The target was a carrier domain-containing protein from Actinomycetes.

Target sequence: MRNTAEQVRKFIVEDLGWGGSPSELTDNLPLIEKGILDSLGLLSLVTHLENSLGIQVDDRDIVPENLGTLRTIDQYVARKLEEARSQKAASAPM

Starting minibinder sequence: SEAAELIAEVAEEFNASTNFFFEFILEDIAEFLYLKLFFYEHDGAGGEEGGAAVREAERLYRRLRRQYRILERRDSPPARRLVALMKRVLRL

Predicted structure:
């Protein structure tokens, strides 16, 4: 699995056009509070993650607690991927 | 006016919302609507202040269009309500 935090860092710089360098986007930097991810950026990021990783991001999950820093995004994505694996296993005939 | 009616609908969505993300988008919509209402009440205000307001309204319009295109692919009742509202807003 690719490092999700690195993928998001590149997305912020390259696709959202944020003017800083990737090294300034430390794992605990509050992306929403600092305005690095505004509402459009957050929508675009969520869409990117869904398409590239095959996860589904519930609209209610789009909150700073899940997506406010690179670290929480990485943890959220890991959780969603594990849920998808568990749901696939749980759908096996009983 | 249409802008004033839409502002009232945005206020109702704020009051009904328990979702951080939709409130975040509703703030952008409200800002755009207040700028449109400013134009109608001030007859397209001239001067530097009017020109800045026009540029800001155009910026917010383009932003809302991008949000609309992304949101219309989402399949949830709150997203569908927001998309319907944005469709009316973007026609102003």
């Amino acid at each position: 699995m690719r490092n999700t935090a690195e993928q998001v860092r590149k997305f912020i710089v390259e696709d959202l056009g944020w003017g800083g360098s990737p090294s300034e986007l430390t794992d605990n930097l509050p992306l929403i509070e600092k305005g690095i991810l505004d509402s459009l950026g957050l929508l675009s990021l969520v869409t990117h993650l869904e398409n590239s990783l095959g996860i589904q991001v519930d609209d209610r999950d789009i909150v700073p607690e899940n997506l406010g820093t690179l670290r929480t995004i990485d943890q959220y994505v890991a959780r969603k991927l594990e849920e998808a694996r568990s749901q696939k296993a749980a759908s096996a005939p009983m | 006016s249409e802008a004033a009616e839409l502002i009232a609908e945005v206020a109702e969505e704020f009051n009904a919302s328990t979702n951080f993300f939709f409130e975040f988008i509703l703030e952008d919509i409200a800002e755009f609507l207040y700028l449109k209402l400013f134009f109608y009440e001030h007859d397209g205000a001239g001067g530097e202040e009017g020109g800045a307001a026009v540029r800001e309204a155009e910026r917010l319009y383009r932003r809302l269009r991008r949000q609309y295109r992304i949101l219309e692919r989402r399949d949830s009742p709150p997203a569908r309500r927001l998309v319907a509202l944005m469709k009316r807003v973007l026609r102003l």

Every structure and every effect on binding described here was computed, not measured.

## Round 1: Position 74

We began with the binder's Arg74 to Asp, which ranked far lower than the starting design. The arginine, on helix 3, had formed salt bridges with the target's Glu50 and Asp59 and a hydrogen bond to its Val57 backbone. With aspartate, no reliable pose emerged, plausibly because a short acid could replace none of those interactions.

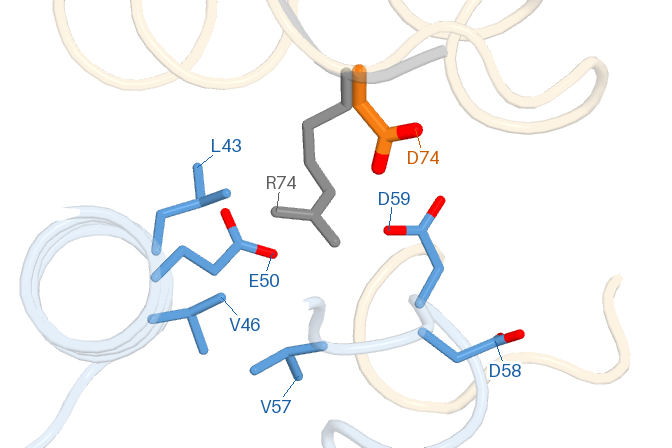
Arg74 to Asp, overlaid on the earlier pose near target Glu50 and Asp59, with the old side chain gray, the new orange and target residues blue. Here and below, any dashes link polar atoms that lie close in one sampled model; the discussion ignores those that don't recur across predictions.

## Round 2: Position 24

Swapping the binder's Phe24 to Asn, on helix 2, ranked lower. The ring had rested against the target's Ile32, Asp38, Ser39 and Leu42, whereas asparagine only grazed Ser39. Binder Phe20 picked up Ile32, but that apparently did not make up for the lost packing.

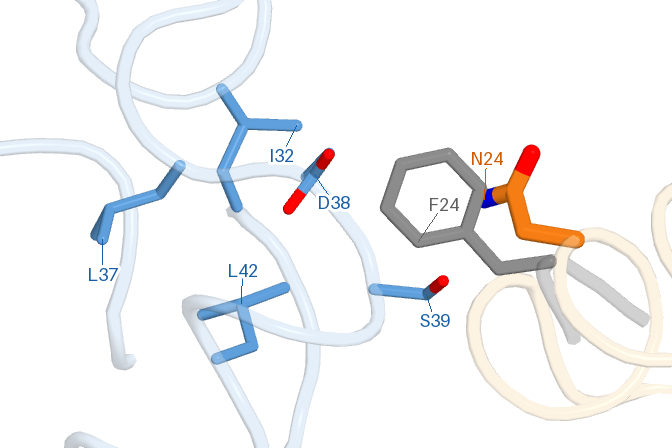
Phe24 to Asn beside target Ile32, Asp38, Ser39 and Leu42.

## Round 3: Position 74

Next came Arg74 to Ile in the binder, and it ranked far lower. The complex could not be modelled with confidence. Isoleucine carries no charge, so repulsion alone could not explain both swaps here; losing arginine's salt bridges and hydrogen bond was the likelier common cause.

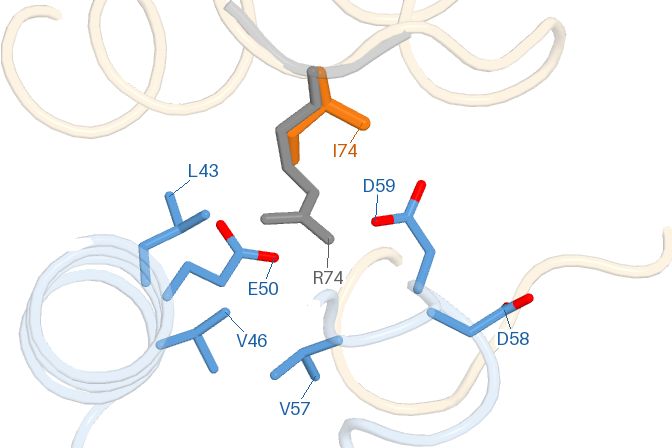
Arg74 to Ile, overlaid on the earlier pose near target Glu50, Val57 and Asp59.

## Round 4: Position 70

The binder's Ile70 to Leu, on helix 3, ranked higher and became the working design. Isoleucine had met only the target's Leu43, while leucine also reached Ser44 and Thr47. The two are the same size, so moving the branch farther from the backbone probably improved the fit against this target helix.

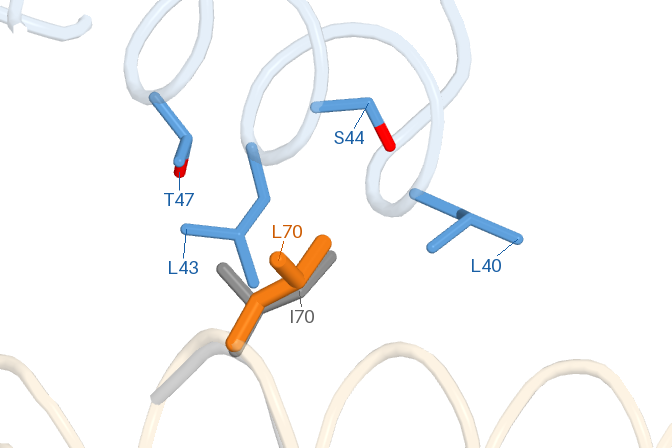
Ile70 to Leu beside target Leu43, Ser44 and Thr47.

## Round 5: Positions 20 and 71

Together, the binder swaps Phe20 to Gly and Leu71 to Phe ranked far lower than the working design. Glycine gave up helix 2's contact with the target's Val63 and Pro64, although Phe71 pressed more closely on target Leu43. Elsewhere, binder Phe24, Asp28 and Arg63 lost contacts with target Asp38, Ser39 and Leu40, respectively. Removing the ring was a plausible cause, but neither swap was tested alone.

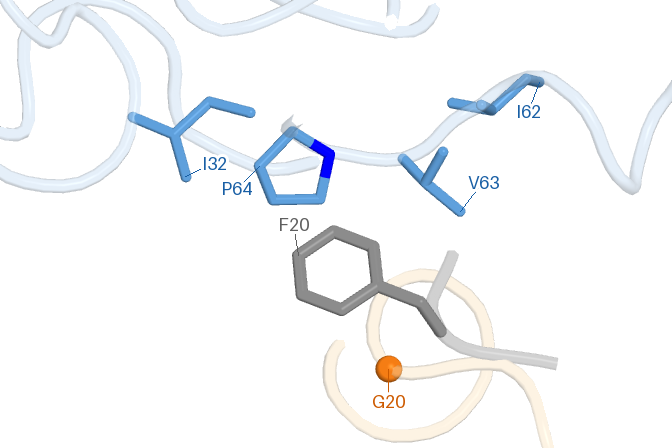
Phe20 to Gly beside target Val63 and Pro64.

## Round 6: Position 70

Changing the binder's Leu70 to Ser sent the design far lower in the ranking. Leucine had covered the target's Leu43, Ser44 and Thr47, and the serine variant had no dependable placement. A small polar side chain presumably could not fill that space.

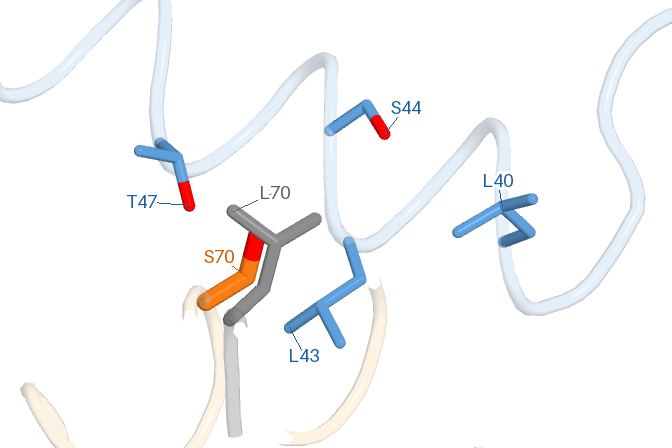
Leu70 to Ser beside target Leu43, Ser44 and Thr47.

## Round 7: Position 71

One residue along the binder, Leu71 to Lys ranked far lower. Leucine had only brushed the target's Leu43, so lost contact hardly explained why the pose became uncertain. Perhaps a charge was poorly tolerated beside that nonpolar surface.

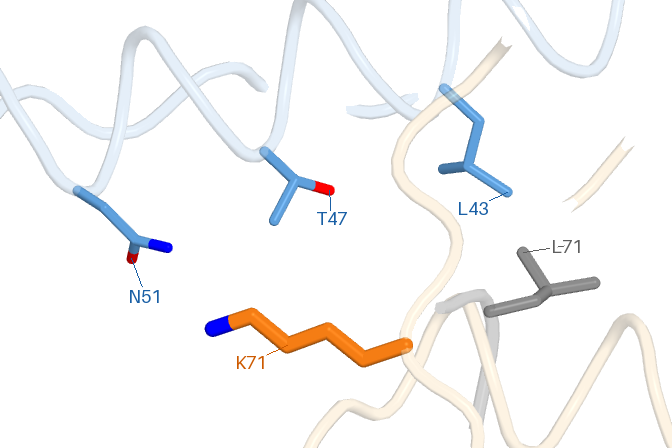
Leu71 to Lys, overlaid on the earlier pose near target Leu43 and Thr47.

## Round 8: Position 24

With the binder's Phe24 to Met, the design ranked higher, and the swap was carried forward. Methionine kept the contacts with target Asp38, Ser39 and Leu42 but dropped Ile32, so the contacts alone did not explain the gain. Its flexible chain may have fitted more comfortably than the ring while supplying the nonpolar bulk that asparagine lacked.

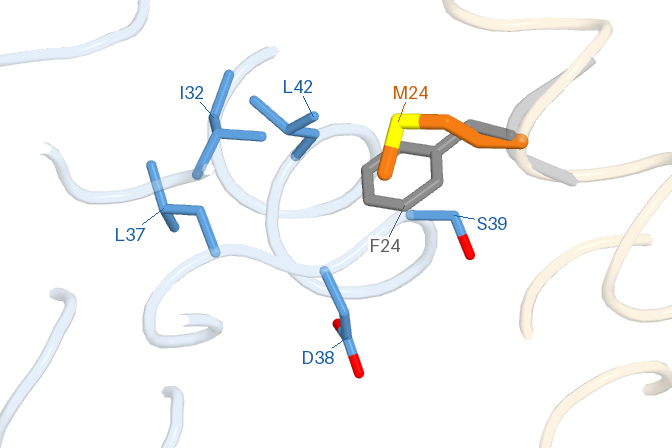
Phe24 to Met beside target Asp38, Ser39 and Leu42.

## Round 9: Positions 71 and 79

Pairing Leu71 to Glu with Ala79 to Ser in the binder ranked far lower. Leu71 had by now settled against the target's Leu43, while Ala79, on helix 4, just skimmed its Asp59. The variant gave no trustworthy pose. A charge at position 71 was again suspect, though the serine could have contributed.

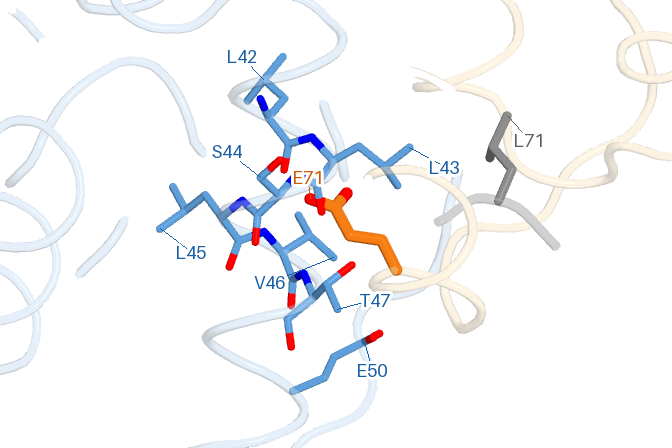
Leu71 to Glu, overlaid on the earlier pose near target Leu43, Thr47 and Glu50.

## Round 10: Position 66

On the binder's helix 3, Arg66 to Lys ranked about the same and was not kept. Both side chains lay against the target's Leu40, probably through their carbon stems.

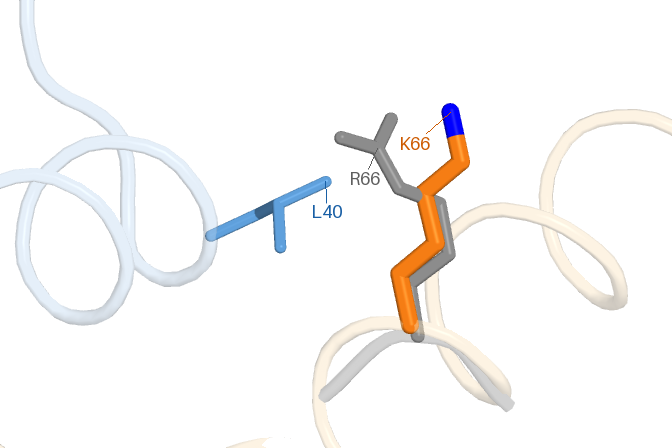
Arg66 to Lys beside target Leu40.

## Round 11: Position 66

The binder's Arg66 to Gln left the ranking essentially unchanged, and arginine stayed. Neutral glutamine also leaned on target Leu40, suggesting that this contact needed no positive charge.

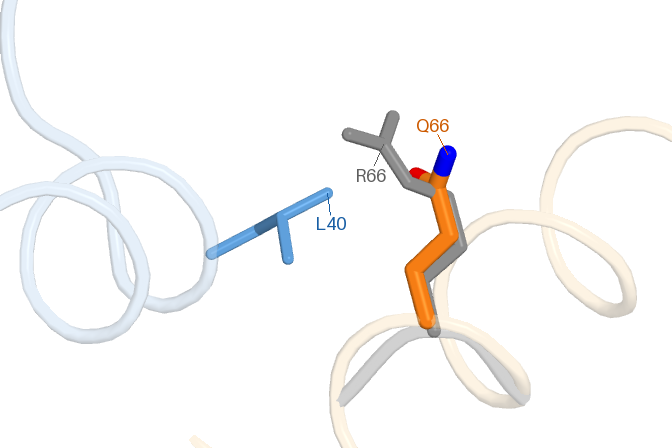
Arg66 to Gln beside target Leu40.

## Round 12: Positions 67 and 70

Two binder swaps, Gln67 to Ile and Leu70 to Trp, ranked higher together, and both entered the working design. Position 67 traded a hydrogen bond to target Ser39 and contact with Leu40 for packing against Leu43. Leu70 had been touching the target's Leu43 and Ser44; tryptophan spanned Leu43, Val46 and Ile62 and hydrogen-bonded to Thr47. Binder Leu71, meanwhile, lost its contact with Leu43.

A broad ring bearing a hydrogen-bond donor seemed well suited to this mostly nonpolar patch, but the credit belonged to the pair.

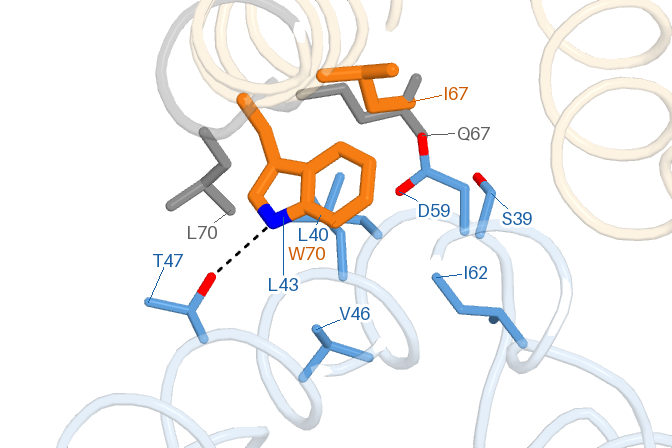
Gln67 to Ile and Leu70 to Trp beside target Leu43, Val46, Thr47 and Ile62.

## Round 13: Positions 19 and 76

In the binder's loops, Asn19 to Leu with Ser76 to Thr ranked about level, and neither was adopted. Both positions went from glancing contact to packing against target Asp59, with threonine adding a hydrogen bond. Binder Pro78 also reached Asp59, but binder Trp70 and Arg74 lost packing against target Ile62 and Asp59, respectively. Gains and losses may have cancelled.

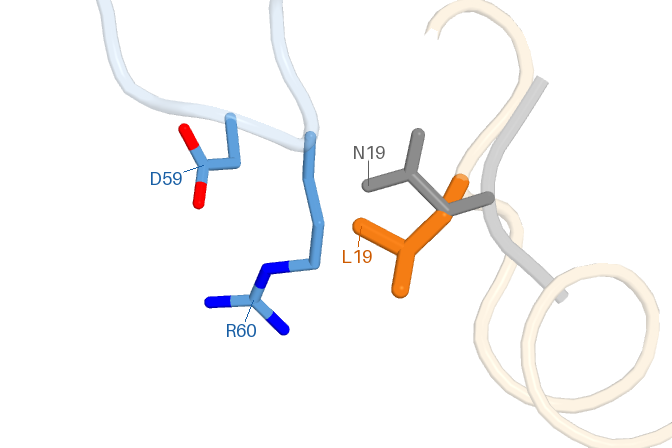
Asn19 to Leu beside target Asp59 and Arg60.

## Round 14: Positions 21 and 28

Phe21 to Asn and Asp28 to Ser, both on the binder's helix 2, ranked far lower. The ring had nestled among target Ser39, Leu42, Leu43 and Ile62, and the aspartate had hydrogen-bonded to Ser39. No convincing pose remained. Putting a polar amide into that largely hydrophobic patch was a likely cost, though it could not be separated from the other swap.

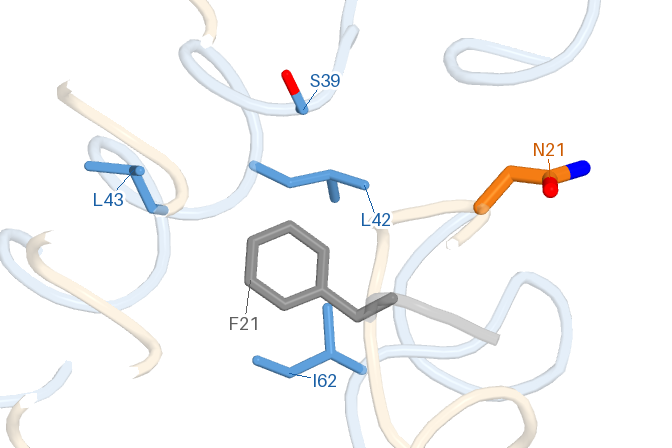
Phe21 to Asn, overlaid on the earlier pose near target Leu42, Leu43 and Ile62.

## Round 15: Position 76

On its own, the binder's Ser76 to Thr made no real difference to the ranking and was left out. Like serine, threonine scarcely reached target Asp59; the hydrogen bond seen alongside binder Leu19 did not reappear.

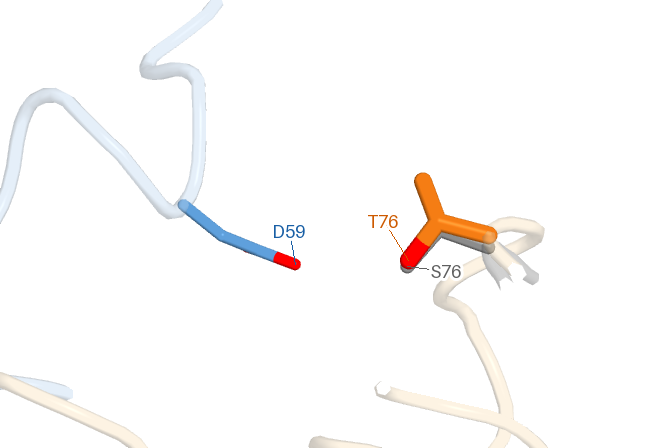
Ser76 to Thr beside target Asp59.

## Round 16: Positions 21 and 66

A binder carrying Phe21 to Leu and Arg66 to Gln ranked roughly even with the working design, which stood. Leucine retained target Leu43 and Ile62 but not Ser39 or Leu42, and glutamine retained Leu40. Binder Met24 gained target Ile32, and binder Trp70 hydrogen-bonded to the target's Leu43 backbone, while binder Phe22 and Arg74 lost packing against target Asp59. A smaller hydrophobic residue thus seemed acceptable at position 21.

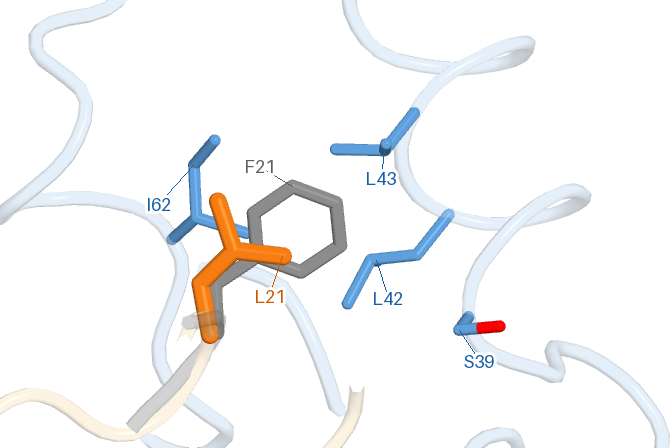
Phe21 to Leu beside target Leu42, Leu43 and Ile62.

## Round 17: Positions 20 and 25

Combining the binder's Phe20 to Tyr and Ile25 to Arg ranked far lower. Phe20 had sat against target Ile32, Val63 and Pro64, while Ile25 had only grazed target Ser39. The variant could not be placed reliably. Either a hydroxyl on the nonpolar patch or a bulky new charge on helix 2 could have been responsible.

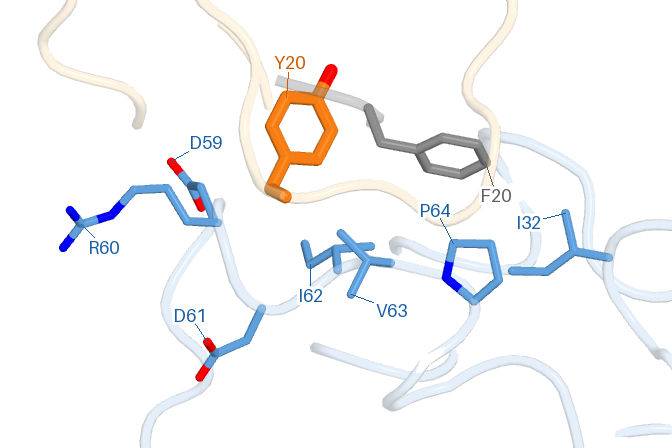
Phe20 to Tyr, overlaid on the earlier pose near target Ile32, Val63 and Pro64.

## Round 18: Positions 24 and 28

With Met24 to Tyr and Asp28 to Gln, the binder ranked far lower. Tyrosine met target Asp38, Ser39 and Leu42, as methionine had, but glutamine lost aspartate's hydrogen bond to Ser39. That loss, a poorer fit of the rigid ring, or both may have caused the drop.

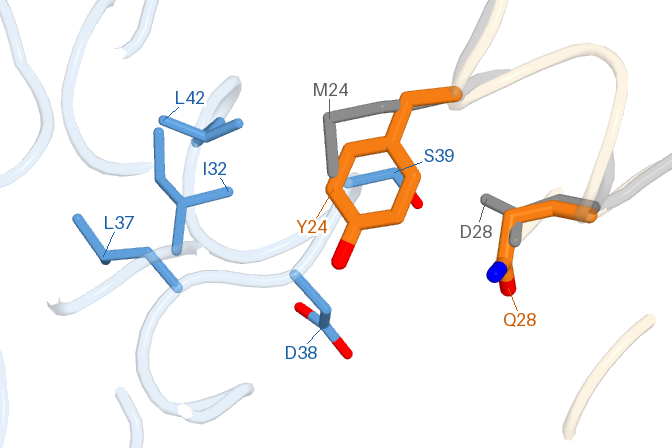
Met24 to Tyr and Asp28 to Gln beside target Asp38, Ser39 and Leu42.

## What the predictions favored

The best design overall came from round 12, carrying Phe24 to Met, Gln67 to Ile and Ile70 to Trp, by way of leucine. It ranked far higher than the start, with a confidently predicted interface.

Final sequence: SEAAELIAEVAEEFNASTNFFFEMILEDIAEFLYLKLFFYEHDGAGGEEGGAAVREAERLYRRLRRIYRWLERRDSPPARRLVALMKRVLRL

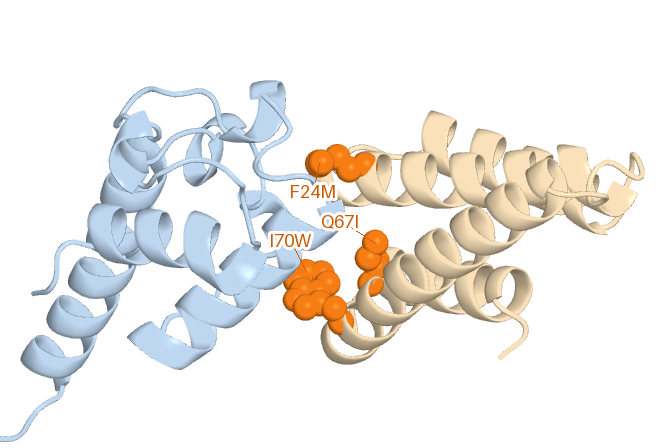
The final complex, with the target pale blue, the binder pale orange and side chains changed from the start as orange spheres.

So what did this target want? On the binder's helix 2, the predictions favored nonpolar side chains: Phe20 against target Ile32, Val63 and Pro64, phenylalanine or leucine at 21 against target Leu43 and Ile62, and flexible Met24 beside target Leu42. On helix 3, they favored Ile67 and Trp70 together over target Leu43, with the tryptophan hydrogen-bonding to Thr47.

Among polar contacts, they strongly favored binder Arg74 bridging target Glu50 and Asp59. Binder Asp28, bonded to target Ser39, looked worth keeping, though it was never changed alone. Binder Arg63 paired with target Asp38 and binder Phe22 met target Asp59, but neither was varied. Binder positions 66 and 76 tolerated the swaps tried.

The changes to avoid in the binder, by these predictions, were removing Arg74, putting small polar residues at 24 or 70, and adding charge at 71. Paired swaps also cast doubt on glycine or tyrosine at 20, asparagine at 21 and tyrosine at 24.